# Fitting a helical minibinder to ribonuclease H

The active site of bacterial ribonuclease H, the enzyme that cuts the RNA strand of RNA–DNA hybrids, poses a problem of mixed chemistry. A cluster of acidic side chains shares the surface with basic loops and aromatic rings. A binder has to suit all three, and repay any polar group it buries for the water it displaces.

The target sequence is: MTTNNQITIYTDGSCTGNPGPGGYAAIICEGDCERTITGSETETTNNRMELSAAIAAFKALDQSKSSVRVVTDSQYLSKGMTTWISDWKAKGWRGSSGKAVKNADLWRELDELSAQHDVSWEWVRGHSGNELNERVHALAMRANGVGSSS

The starting binder, 78 residues long, is: QNYSPMQRSALAYYEVLRRAARRRGLKPTTPAWQRLEAIERRVRDWPGPLPPEIYEELDQVSKALRTAAERLAERAAQ

The predicted pose of the binder on its target:
Amino acid sequence: MTTNNQITIYTDGSCTGNPGPGGYAAIICEGDCERTITGSETETTNNRMELSAAIAAFKALDQSKSSVRVVTDSQYLSKGMTTWISDWKAKGWRGSSGKAVKNADLWRELDELSAQHDVSWEWVRGHSGNELNERVHALAMRANGVGSSS
Amino acid sequence: QNYSPMQRSALAYYEVLRRAARRRGLKPTTPAWQRLEAIERRVRDWPGPLPPEIYEELDQVSKALRTAAERLAERAAQ
Repeated sequence: MTTNNQITIYTDGSCTGNPGPGGYAAIICEGDCERTITGSETETTNNRMELSAAIAAFKALDQSKSSVRVVTDSQYLSKGMTTWISDWKAKGWRGSSGKAVKNADLWRELDELSAQHDVSWEWVRGHSGNELNERVHALAMRANGVGSSS
Repeated sequence: QNYSPMQRSALAYYEVLRRAARRRGLKPTTPAWQRLEAIERRVRDWPGPLPPEIYEELDQVSKALRTAAERLAERAAQ
């Protein structure tokens, strides 16, 4: 059991179609406390919901600088924040093709919010049995209106 | 075969997803599984750093497989 002062955030997004209805969720763990955040959009994408989950989680944190570990099964989110973002910023948010980076609006917002904290980004493999990743996945599906056999 | 670290990581994830889909009772004819197989071929042949689009599609297929497996399990429980 982890007992340090680190805030751990689990995020996930869901979307039916491309574009289509979507939902997102985050579980924020701090000490013995656990909070959930969900939201939905009527026309969005999986990647926008992954970004929105993280954004919503950071917006829910106090303004005080914190040590934050974000856990996601999205390689897009994790690689974006750990690998791609510095180059995007240096090149004015344009990709190698010269076109604007997809979802730059959300990437910029996430970058600004996360910079207020000491953040690490941890990727977990989907279908790996991580209990909180499975729970946040179910929350995102329910927010989207998916996740039952009805 | 001399795959880059990025290719090795993506192919390892492909194997996890394929095994999970089989274990959960999905068939290779499942549309999400066919998308997974198409991604595997693209990753093996990719010349250089994998672009964001490949990771985006892996993420989407992972979620689609999970959804398909959950629906199959729910129908079996009814």

The binder approaches with helices 1 and 3. Each mutant below is made from the best design so far, the incumbent, and compared with it. All structures and outcomes here come from computation, not from measurement.

## 1. A64M

Does the A64M mutant outperform the incumbent at binding? No, the two are predicted to perform alike. Binder Ala64, on helix 3, has no consistent partner on the target. Methionine offers a longer, greasier side chain, but the mutant's placement is too uncertain to say whether it reaches anything. Alanine stays.

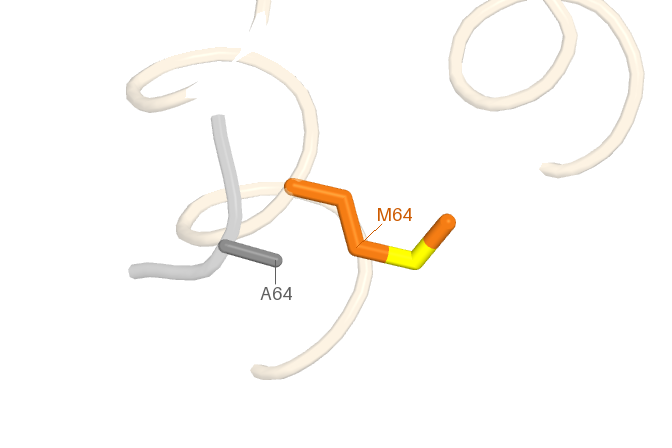
The A64M site, with the old side chain in gray and the new in orange; target residues, blue in other close-ups, are too distant to appear. Dashes in these pictures mark polar contacts in a single prediction; the text follows the consensus of the predictions, so the two can differ.

## 2. D59N

Hypothetically, would D59N make this a worse binder or a better one? Worse, according to the prediction. On helix 3, binder Asp59 hydrogen-bonds to target Ser74 and to the backbone of Gln75 and Tyr76. Asparagine is about the same size but loses the charge and trades an acceptor oxygen for a donor group. That probably suits backbone NH groups less well, though the mutant has no reliable docking to confirm it.

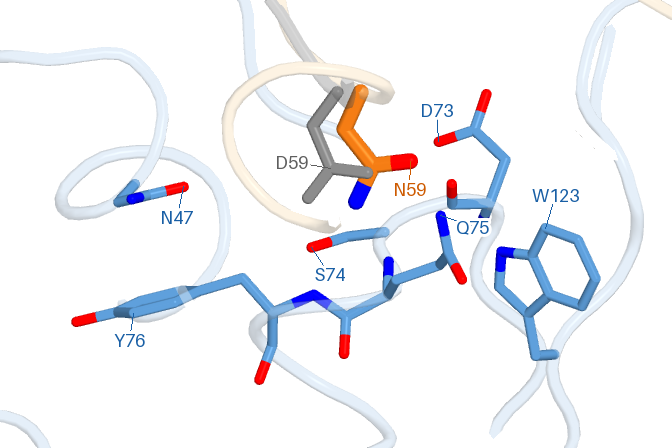
D59N overlaid on the incumbent's pose, near target Ser74, Gln75 and Tyr76.

## 3. Y13M

Is binding lower or higher after Y13M? Predicted binding is lower. Binder Tyr13, on helix 1, rests against target Gln75, Trp123, Arg125 and Gly126, and hydrogen-bonds to the Gly126 backbone. The mutant cannot be placed with confidence, but methionine lacks both the flat ring and the hydroxyl, and either loss could matter.

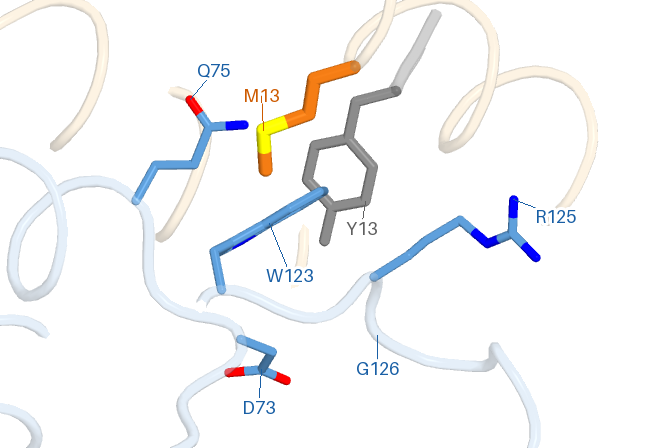
Y13M among target Gln75, Trp123, Arg125 and Gly126.

## 4. R24D

What does R24D do to binding? It greatly strengthens predicted binding. Binder Arg24, on helix 1, makes no lasting contact, and the new aspartate only grazes target His127. Nearby, binder Ala20 now meets target Arg125, while binder Arg23 comes close to that same positive side chain.

These contacts hardly explain so large a gain. One inference is electrostatic: an acid in this arginine-rich stretch of the binder may ease its approach to the target's Arg125 loop. The R24D mutant becomes the incumbent.

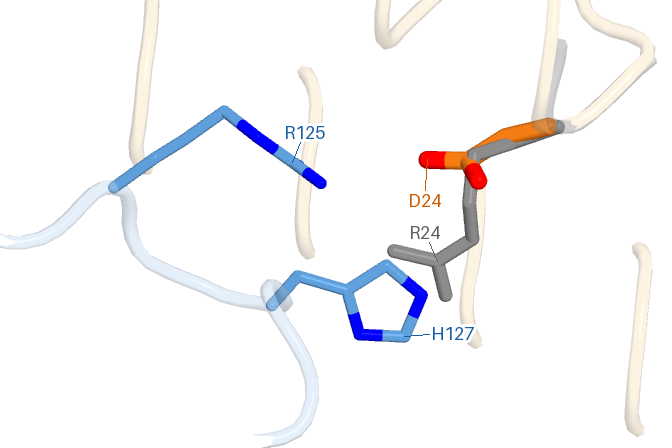
R24D with target Arg125 and His127, the old binder overlaid on the new pose.

## 5. D59E

Would you expect D59E to destabilise the complex? Yes, the modelled complex is far less stable. Binder Asp59 still bonds to target Ser74 and the backbone of Gln75 and Tyr76, whereas the mutant finds no convincing position. Glutamate keeps the charge but adds a carbon, which suggests that reach matters here as well as charge.

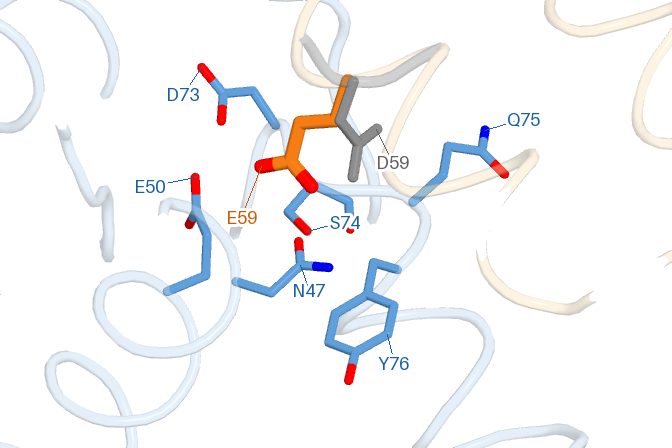
D59E overlaid on the incumbent's pose, near target Glu50, Ser74, Gln75 and Tyr76.

## 6. Y13F

Does the Y13F mutant outperform the incumbent? No, it is predicted to underperform by a wide margin. Binder Tyr13 now leans on target Gln75 and Trp123, and phenylalanine keeps both contacts. Only the hydroxyl is gone, so it appears to matter, in keeping with Y13M. It has no evident hydrogen bond to the target in this incumbent, however, so the contacts leave the loss unexplained.

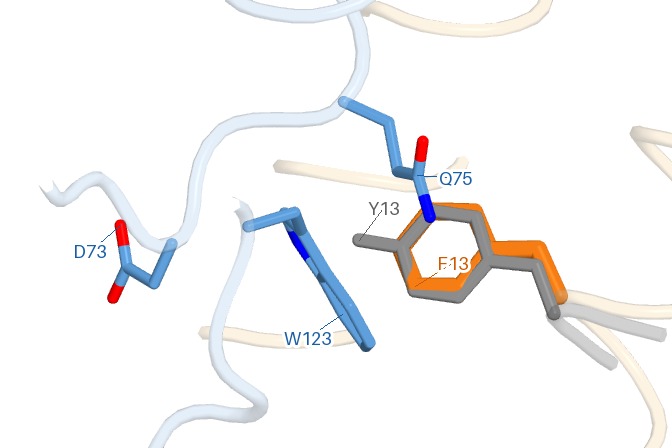
Y13F beside target Asp73, Gln75 and Trp123.

## 7. D59F

Would D59F make the binder worse or better? Much worse, by prediction. Phenylalanine's ring cannot replace the hydrogen bonds from binder Asp59 to target Ser74, Gln75 and Tyr76. The mutant's arrangement is unresolved, but a bulky nonpolar group is probably a poor match for this polar niche.

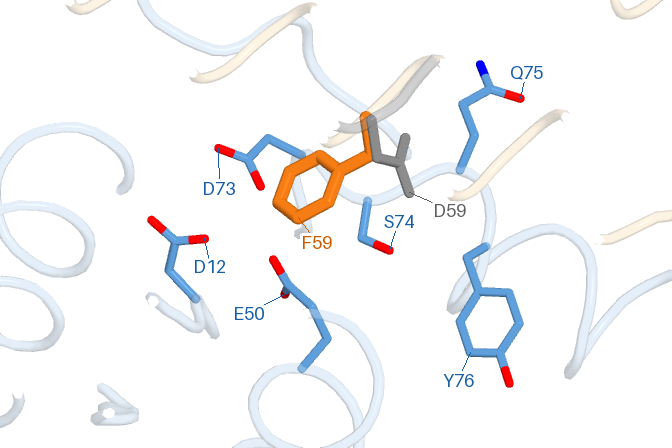
D59F overlaid on the incumbent's pose, near target Asp73, Ser74, Gln75 and Tyr76.

## 8. P52Y

Is binding lower or higher after P52Y? Neither; computed binding is essentially the same. Binder Pro52, at the start of helix 3, sits against target Trp84. Tyrosine keeps that contact and also reaches target Trp88, so touching more of the target does not automatically help. Proline stays.

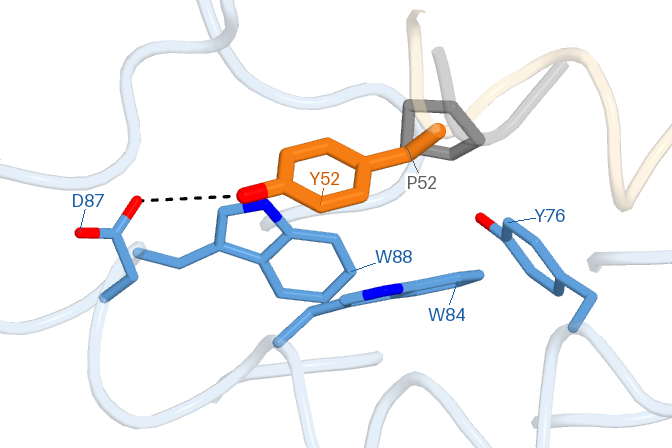
P52Y beside target Tyr76, Trp84, Asp87 and Trp88.

## 9. Y55F

What does Y55F do to binding? It strengthens binding in the prediction. On helix 3, binder Tyr55 lies against target Gln75, Lys79 and Trp84. Phenylalanine keeps Lys79 and Trp84 but lets go of Gln75, and binder Met6 eases away from Trp84.

A tryptophan ring and the hydrocarbon stem of a lysine make a largely nonpolar patch, where a hydroxyl may cost more to strip of water than it earns. Y55F joins R24D in the incumbent.

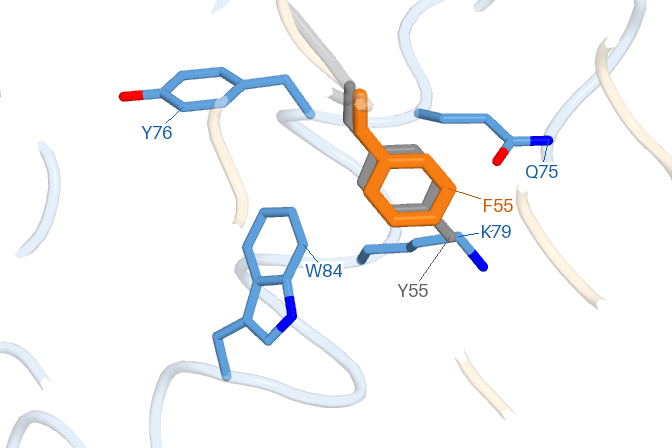
Y55F among target Gln75, Tyr76, Lys79 and Trp84.

## 10. E56A

Would you expect E56A to destabilise the complex? Yes, a large loss of stability is predicted. Binder Glu56, on helix 3, hydrogen-bonds to target Asn47, rests against Tyr76 and forms a salt bridge with Lys102. Alanine has neither the length nor the charge for this work, which plausibly explains why the mutant has no well-defined fit.

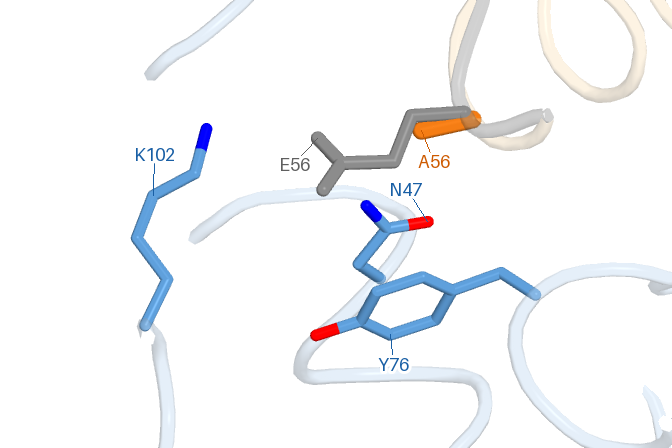
E56A overlaid on the incumbent's pose, near target Asn47, Tyr76 and Lys102.

## 11. D24N

Does the D24N mutant outperform the incumbent? No, its predicted binding falls far short. Binder Asp24 just brushes target His127, and asparagine holds no stable contact. The binder also shifts, and its Glu56 loses the salt bridge to target Lys102. Since aspartate beats both arginine and its own neutral lookalike, the negative charge itself seems to count, perhaps by helping to orient the binder from a distance.

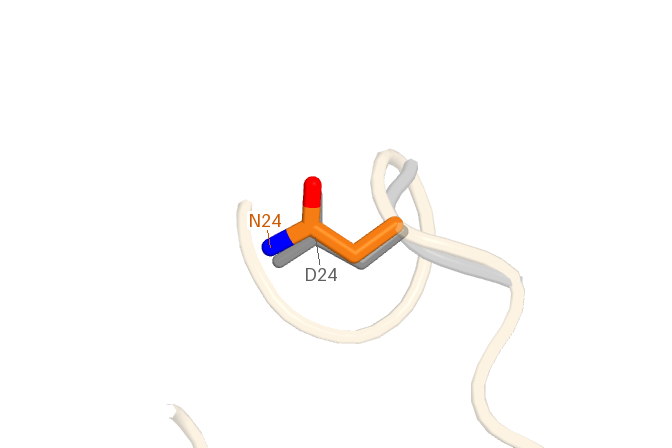
D24N with the old binder overlaid on the new pose and no target residue near enough to draw.

## 12. F55E

Hypothetically, would F55E make binding worse or better? It is expected to be far worse. The ring of binder Phe55 nestles against target Lys79 and Trp84. Glutamate could in principle pair with the lysine, but no dependable complex emerges. Together with Y55F, this suggests that the patch prefers a nonpolar partner.

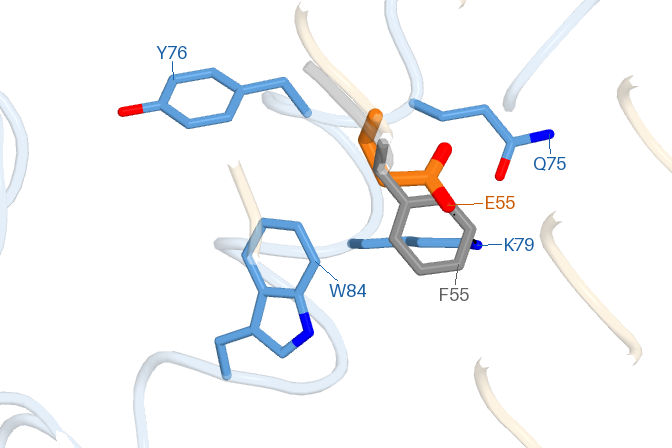
F55E among target Gln75, Tyr76, Lys79 and Trp84.

## 13. R66L

Is binding lower or higher after R66L? Much lower, as modelled. Binder Arg66, on helix 3, forms salt bridges with target Asp73 and Glu134, lies along Gly126 and His127, and hydrogen-bonds to His137. With leucine, the binder docks differently and this position meets target Arg142 and Gly145 instead. The arginine probably helps anchor the original orientation.

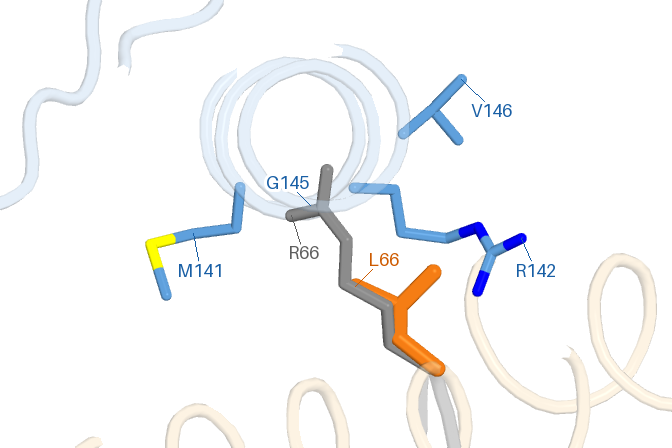
R66L with target Met141, Arg142, Gly145 and Val146, the old binder overlaid on the new pose.

## 14. D59K

What does D59K do to binding? It sharply weakens predicted binding. Where binder Asp59 accepts hydrogen bonds from target Ser74 and the adjoining backbone, lysine brings a long, positive donor, and the mutant's placement is uncertain. Although target acids lie nearby, the immediate partners seem to set the requirement: a short acid, which asparagine, glutamate, phenylalanine and lysine each fail to mimic.

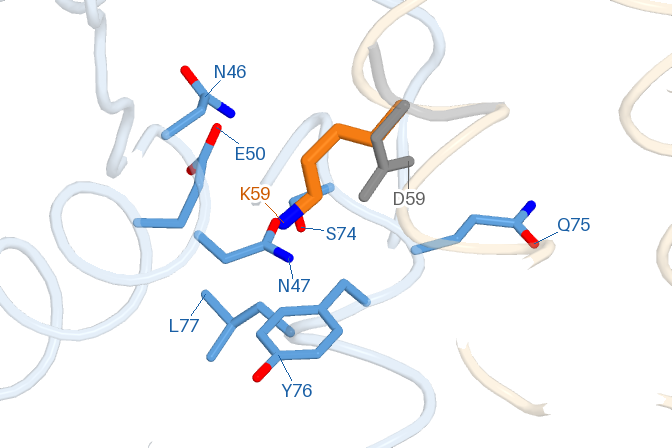
D59K overlaid on the incumbent's pose, near target Glu50, Ser74, Gln75 and Tyr76.

## 15. R66K

Would you expect R66K to destabilise the complex? Yes, the prediction is a severe loss of stability. Binder Lys66 keeps contact with target His127 but loses arginine's salt bridges to Asp73 and Glu134 and its hydrogen bond to His137. A new bridge from binder Glu53 to target Lys102 does not compensate. Charge alone appears insufficient, probably because arginine's broad, flat tip can engage more partners at once than lysine's amine.

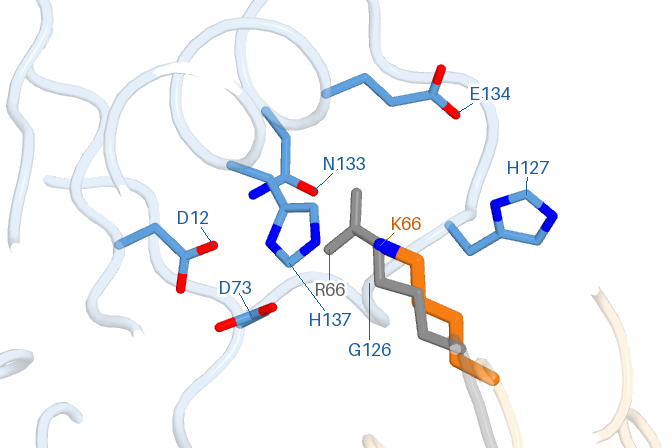
R66K among target Asp73, His127, Glu134 and His137.

## 16. A20N

Does the A20N mutant outperform the incumbent? No, it is computed to bind far less well. Binder Ala20, on helix 1, fits against target Arg125, while asparagine only skims Arg125 and Gly126. Binder Arg23 moves away from the like charge of Arg125 and gains a hydrogen bond to the backbone of target His127, yet these apparent benefits do not rescue the mutant. A small nonpolar side chain may let the helix sit more snugly on the loop.

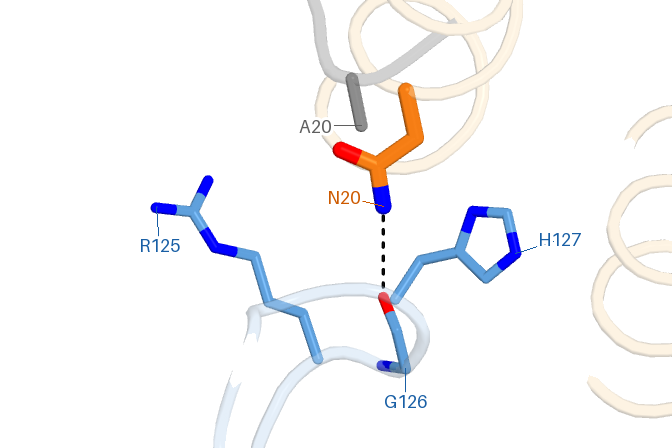
A20N beside target Arg125, Gly126 and His127.

## 17. M6W

Would M6W make the binder worse or better? Far worse, the prediction says. Binder Met6, on helix 1, makes only glancing contact with target Thr83 and Trp84. Tryptophan presses against both and against Lys79, so lost contacts do not explain the result. Its bulk may disturb the patch that binder Phe55 already uses.

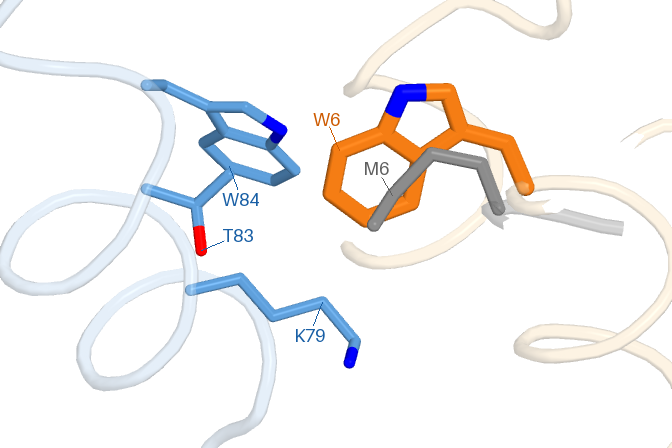
M6W beside target Lys79, Thr83 and Trp84.

## What this target wants from a binder

The best design of the series carries R24D and Y55F, and is predicted to bind far better than the start, with a confidently modelled interface.

Its sequence is: QNYSPMQRSALAYYEVLRRAARRDGLKPTTPAWQRLEAIERRVRDWPGPLPPEIFEELDQVSKALRTAAERLAERAAQ

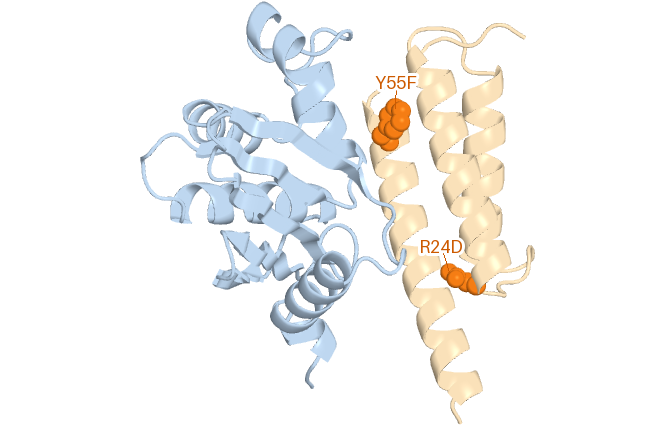
The final complex, with the target in pale blue, the binder in pale orange and the side chains from R24D and Y55F as orange spheres.

The predictions favor precisely matched polar side chains along binder helix 3. Position 59 calls for a short acid against target Ser74 and the adjoining backbone, position 56 for a glutamate reaching target Asn47 and Lys102, and position 66 for an arginine spanning target Asp73 and Glu134. Binder Lys63 pairs with target Asp12, Glu50 and Asp73, although no mutation tests its contribution.

Around that core, they favor phenylalanine at binder position 55 against target Lys79 and Trp84, tyrosine at 13 against target Gln75 and Trp123, a small residue at 20 beside target Arg125, and a negative charge at 24.

They disfavor tryptophan at binder position 6, an acid at 55, and seemingly conservative swaps of the binder's Asp24, Asp59 or Arg66. Similar side chains need judging site by site on this target: removing a tyrosine hydroxyl improves predicted binding at position 55 and greatly weakens it at position 13.